The starting design was a nanobody resting against a mostly helical face of its target, the metazoan LYR motif-containing protein 4B-like.

Target: MAASEAKVFLSLYRQLLRESGKFSSYNFRNYFVRRVRDDFRSELASGKPVVREEFLVSARDMLALVQRQAAVGNMYAAPKMVLEKAGQATPK

Starting nanobody: EVQLVESGGGLVQAGGSLGLSCSASGLALKVAEVGWYRQAPGKQREFVARIDVDGNTDYADTVKGRFTISRDNAKNTVYLQMNSLKPEDTAVYYCSSRFEDIAEYWGQGTLVTVSS

Numbering runs sequentially along each chain. Mutated positions always belong to the binder, and the residues they contact belong to the target. The structures are models, and each effect on binding comes from a calculation rather than an experiment.

The binder's CDR3 made most of the contacts. Its F99 and I102 covered a hydrophobic patch around target Y13 and L44, while its E100 and D101 formed salt bridges with target R14 and R37. CDR1 lay near target A6 and P49, and CDR2 reached target K7 and L10. This design was the first reference.

The first variant changed K to R at position 30, F to W at 99 and E to D at 104. The lysine had touched A6, the phenylalanine F9, L10, Y13 and L44, and the glutamate nothing consistently. Predicted binding was stronger, and this became the reference. The tryptophan kept the same partners, the arginine lay against P49 and V50 and hydrogen-bonded to the P49 backbone, and binder A28 gained a backbone hydrogen bond with L44. Better anchoring of CDR1 may explain the gain.

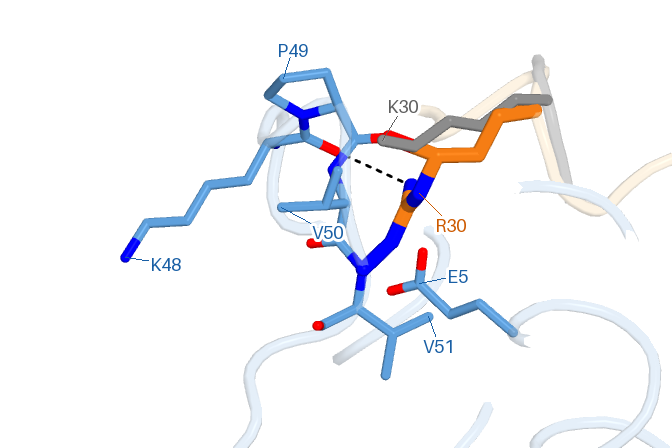
K to R at position 30 near target P49 and V50, with the old side chain gray, the new one orange and target residues blue. Only one of the repeated predictions is pictured each time, with dashes for its possible hydrogen bonds; only those that persist from model to model count as bonds in the text.

Next came R to M at position 30, E to F at 100 and D to M at 101, replacing residues bonded to P49, R14, and Y13 and R37, respectively. The calculation strongly disfavored the variant and could not place it reliably. Removing both acids that faced target arginines was a plausible cause.

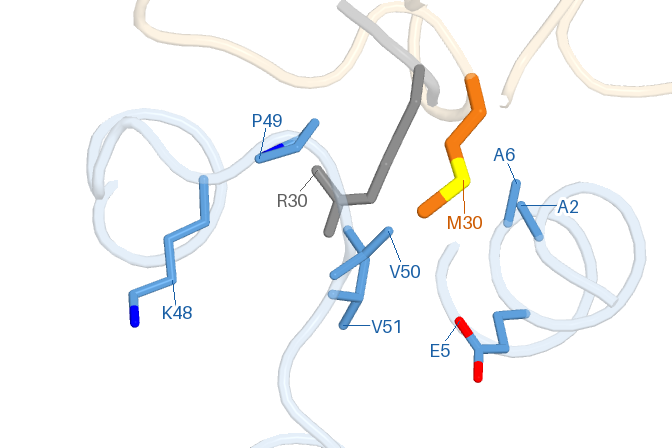
R to M at position 30, with target E5, P49 and V50.

Another variant combined G to A at position 26, R to E at 30 and V to A at 53. The glycine had grazed L44 through G47, the arginine had held P49, and the valine had touched A6. It was a poorer predicted binder. The nanobody shifted, and the glutamate paired with K7, but position 53 lost steady contact and CDR1 let go of L44, perhaps outweighing the new salt bridge.

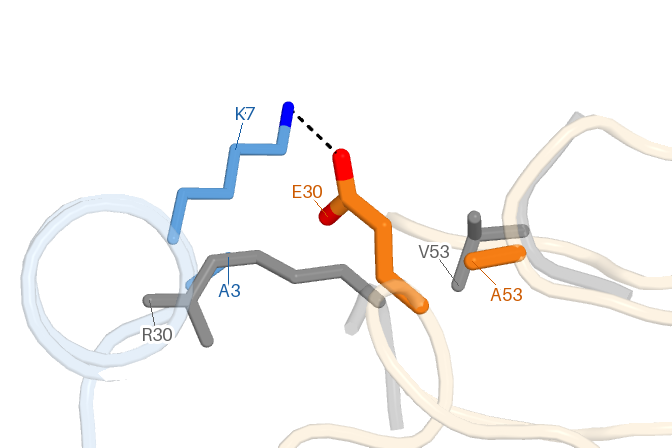
R to E at position 30 and V to A at 53, with target A3 and K7.

R to M at position 30 was then joined by E to W at 100 and I to E at 102. Besides the contacts with P49 and R14, this involved an isoleucine nestled among Y13, R37, F40, R41 and L44. Predicted binding was much weaker, with no dependable pose. Losing a salt bridge while putting charge into a hydrophobic site could both have hurt.

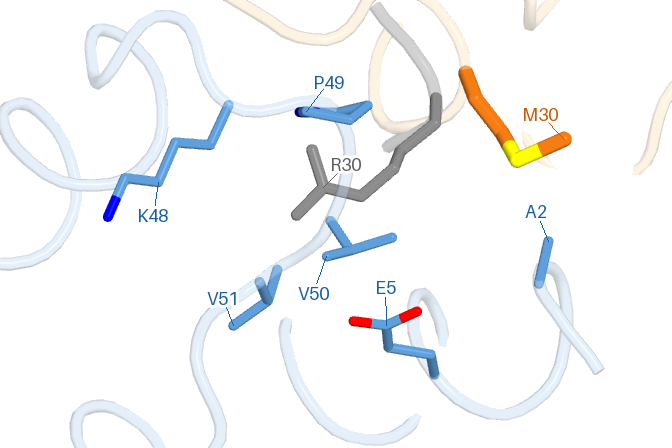
R to M at position 30, with target A2, P49 and V50.

The next mutations were L to F at position 27, A to R at 28 and D to S at 101. The first two residues had contacted L44, and the aspartate Y13 and R37. This variant was expected to be a weaker binder. The new arginine hydrogen-bonded to S46, K48 and V50, but binder R30 lost its bond to P49. The serine kept only a hydrogen bond to R37, probably a poor substitute for a salt bridge.

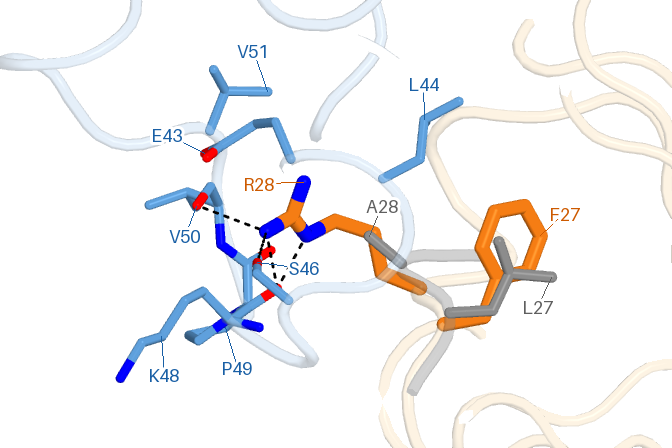
A to R at position 28 and L to F at 27, with target L44, S46, K48 and V50.

E to D at position 100 and D to M at 101 altered the partners of R14 and R37. The result was a far poorer predicted binder with an uncertain pose. A shorter acid may struggle to reach R14, and methionine cannot pair with the charge on R37.

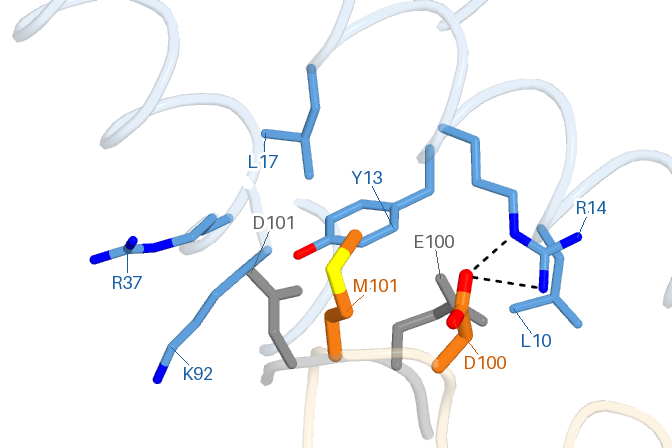
E to D at position 100 and D to M at 101, with target Y13, R14 and R37.

R to K at position 30, D to I at 101 and I to L at 102 changed the residues meeting P49, R37 and the patch around F40. Predicted binding fell sharply, and no reliable pose emerged. With the other two mutations chemically mild, losing the aspartate was the likeliest cause, though leucine's different shape may also have mattered.

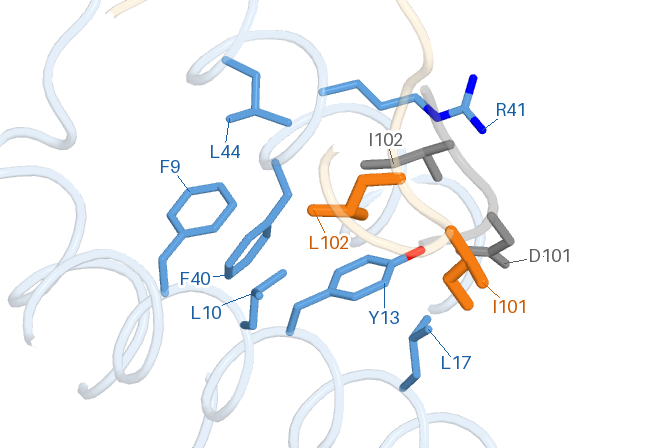
I to L at position 102 and D to I at 101, with target Y13, F40, R41 and L44.

R to E at position 30 returned alongside D to T at 52 and D to E at 54. The arginine had held the P49 loop, while the first aspartate lacked a steady partner and the second only brushed A3. The calculation favored this variant, making it the reference. The nanobody shifted away from its CDR1 contacts with L44, binder V31 gained K7 and L10, and binder E54 formed a salt bridge with R14. Since the same mutation at 30 had appeared in a disfavored variant, the longer acid at 54 was a plausible contributor.

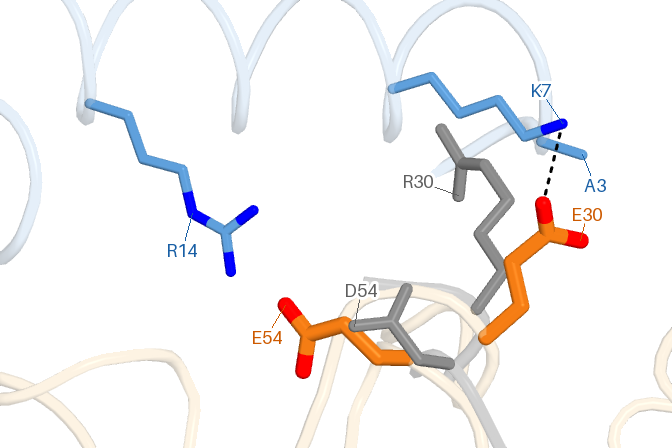
R to E at position 30 and D to E at 54, with target A3, K7 and R14.

G to E at position 26, L to V at 27 and I to T at 102 followed. The glycine had skimmed G47, the leucine now had no regular partner, and the isoleucine still sat between Y13 and L44. The variant was expected to bind much more weakly and had no trustworthy pose. Threonine probably offered too little hydrophobic surface.

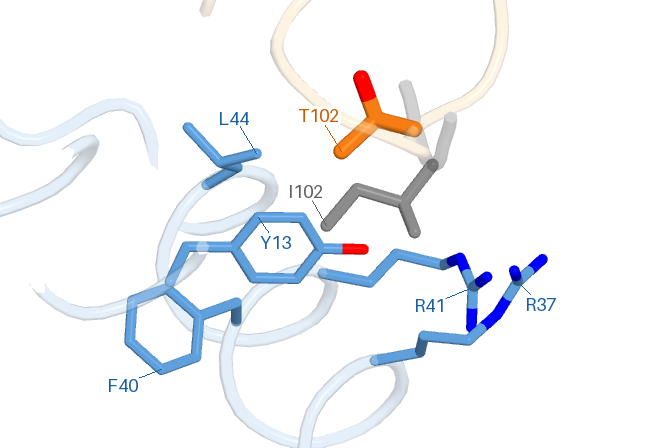
I to T at position 102, with target Y13, F40, R41 and L44.

W to V at position 99 and I to Q at 102 replaced both residues covering Y13 and L44. This was heavily disfavored by the calculation, which left the pose unresolved. One side chain shrank and the other became polar, likely leaving the patch poorly covered.

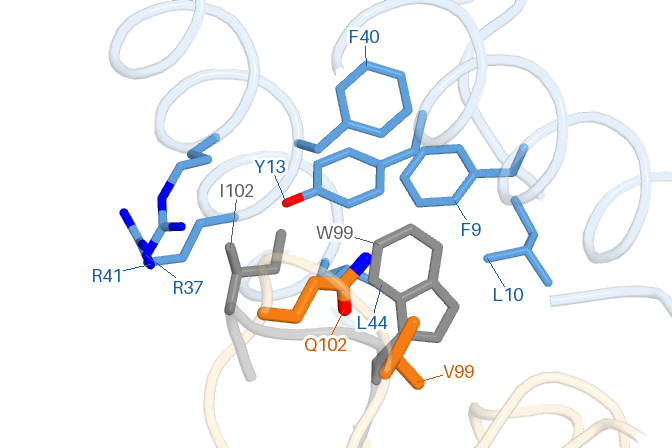
I to Q at position 102 and W to V at 99, with target F9, Y13, F40 and L44.

Another variant carried L to F at position 27, E to L at 30 and I to D at 102. The old leucine had been free, the glutamate had grazed A3 and K7, and the isoleucine had packed against the patch. Predicted binding was far weaker. In a shifted pose, CDR1 regained L44 and the aspartate paired with R41, but the packing at 102 and binder E54's salt bridge disappeared. The new charge pair apparently could not make up for them.

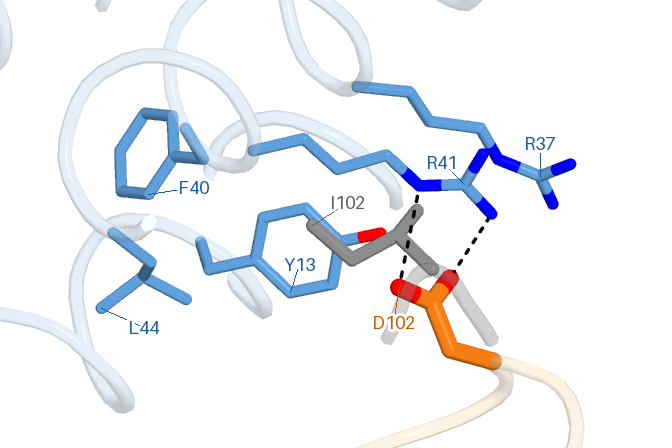
I to D at position 102, with target Y13, R37, F40 and R41.

E to Y at position 30 came with V to G at 31, replacing a glutamate loosely near A3 and K7 and a valine packed against A6, K7 and L10. This was a much poorer predicted binder. The tyrosine made extensive contact around P49, but the glycine hardly reached the target. As the nanobody moved, its E54 lost R14 and its W99 and E100 lost Y13, suggesting that gains at the edge came at the center's expense.

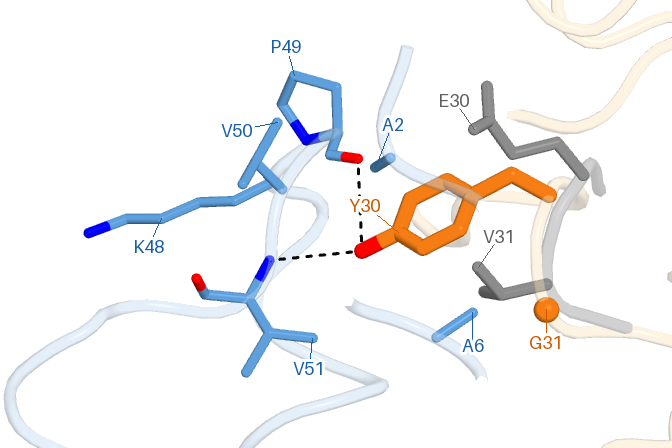
E to Y at position 30 and V to G at 31, with target A6, P49, V50 and V51.

V to I at position 31, I to K at 102 and A to K at 103 changed residues touching A6, K7 and L10, the hydrophobic patch and, faintly, L44. The calculation strongly disfavored them and settled on no convincing pose. Lysines near target R37 and R41 may have been repelled.

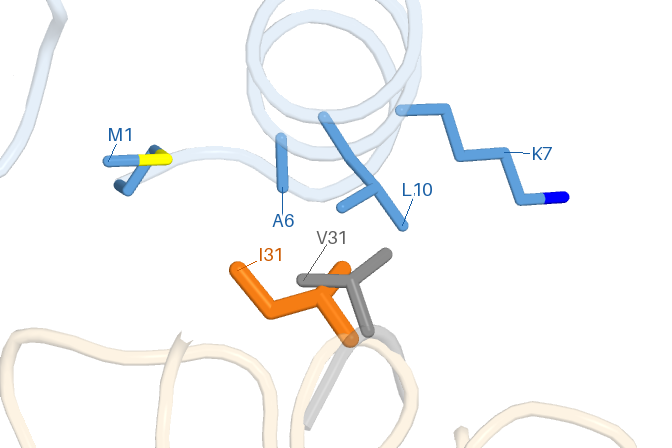
V to I at position 31, with target A6, K7 and L10.

T to D at position 52 and W to F at 99 restored two starting residues. The threonine had no lasting contact, and the tryptophan lay on F9, L10, Y13 and L44. Predicted binding was essentially unchanged, and the reference stayed. Phenylalanine kept the same partners, suggesting that either ring would serve and that neither original mutation had driven the earlier gains.

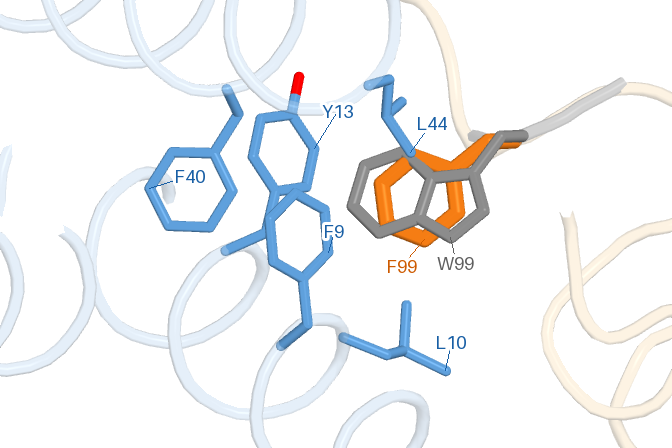
W to F at position 99, with target F9, L10, Y13 and L44.

A to M at position 28 and E to R at 30 replaced residues that only brushed the target, the alanine at M1 and A6 and the glutamate at A3 and K7. This was a better predicted binder and became the reference. The pose shifted, letting methionine pack against E43, L44, K48, V50 and V51 while arginine paired with E5. CDR1 also made backbone hydrogen bonds with L44 and G47. Together these seemed to outweigh the loss of binder E54's salt bridge and some of binder V31's packing.

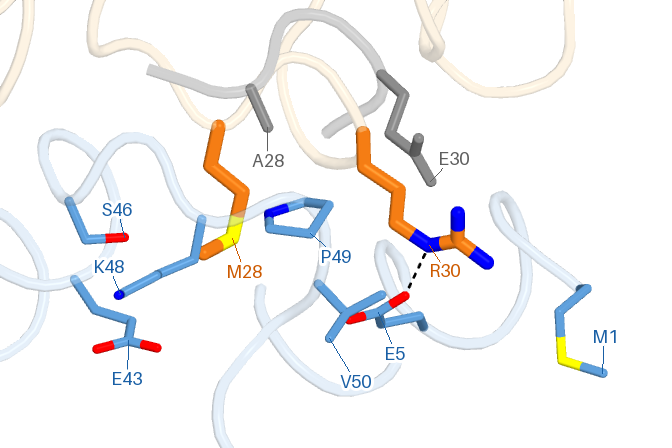
A to M at position 28 and E to R at 30, with target E5, E43, K48 and V50.

V to N at position 53 and Y to K at 105 altered a contact with A6 and a glancing one with L44 and A45. The variant was expected to be a weaker binder. Neither new residue packed firmly, and although binder L27 gained partners, CDR1 lost its backbone bonds to G47 and L44. Asparagine may suit the nonpolar A6 less well than valine.

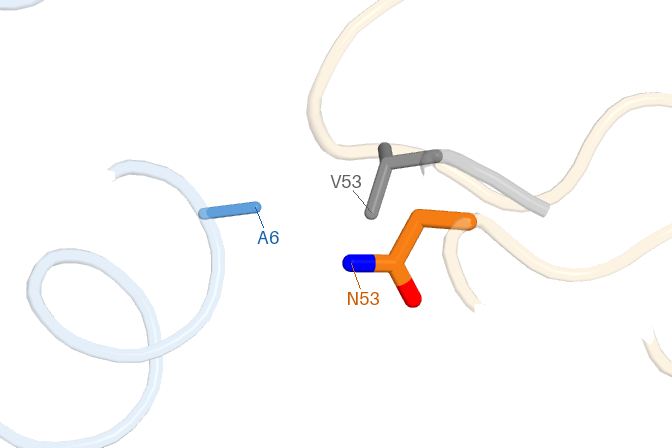
V to N at position 53, with target A6.

L to I at position 27 and W to Y at 99 changed two residues touching L44, the tryptophan also covering F9, L10 and Y13. Predicted binding was much weaker. Both new residues retained only L44, and CDR1 lost its bond to G47. Since phenylalanine had been tolerated at 99, tyrosine's hydroxyl may have fitted badly, although the branched isoleucine could share the blame.

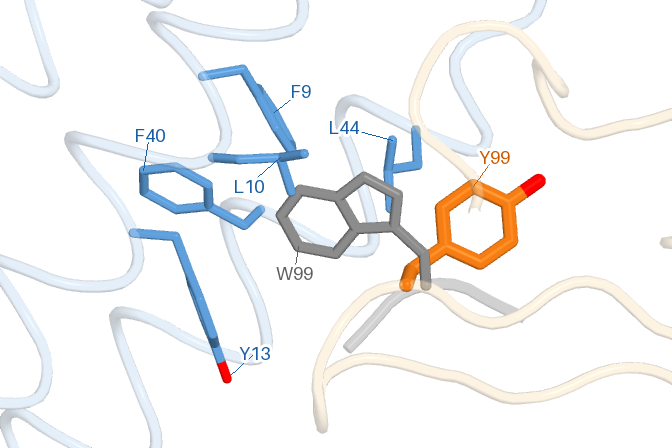
W to Y at position 99, with target F9, L10, Y13 and L44.

The best design overall was the variant that introduced A to M at position 28 and E to R at 30. It was a far better predicted binder than the start, with a confidently modelled interface. Its differences from the start were M28, R30, T52, E54, W99 and D104.

Final nanobody: EVQLVESGGGLVQAGGSLGLSCSASGLMLRVAEVGWYRQAPGKQREFVARITVEGNTDYADTVKGRFTISRDNAKNTVYLQMNSLKPEDTAVYYCSSRWEDIADYWGQGTLVTVSS

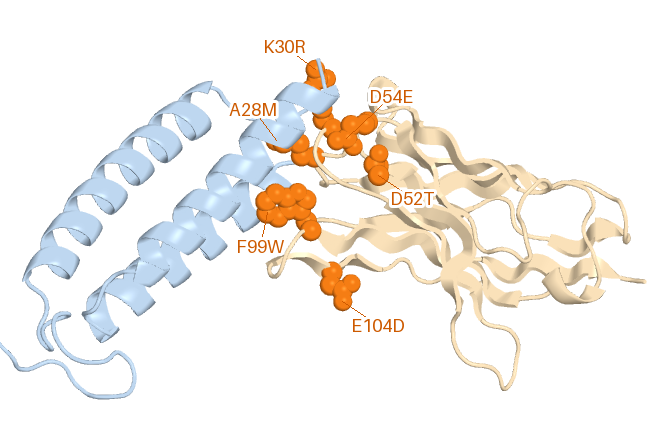
The final complex, with the target pale blue, the binder pale orange and side chains that differ from the start as orange spheres.

For this target, the predictions favor a hydrophobic CDR3 center flanked by acids. That means W or F at binder position 99 over target F9, L10, Y13 and L44, and I at 102 against Y13 and F40, with E100 and D101 facing target R14 and R37. Around that center, they favor the binder's M28 and R30 together, packing against the target's E43 to V51 stretch and pairing with its E5, plus small nonpolar side chains at 31 and 53 near target A6.

Because mutations always came in groups, individual effects remain inferences. Still, the predictions argue against replacing the binder's I102, particularly with polar or charged residues, removing either acid at 100 and 101, putting V or Y at 99, or adding peripheral contacts that pull CDR3 off target Y13.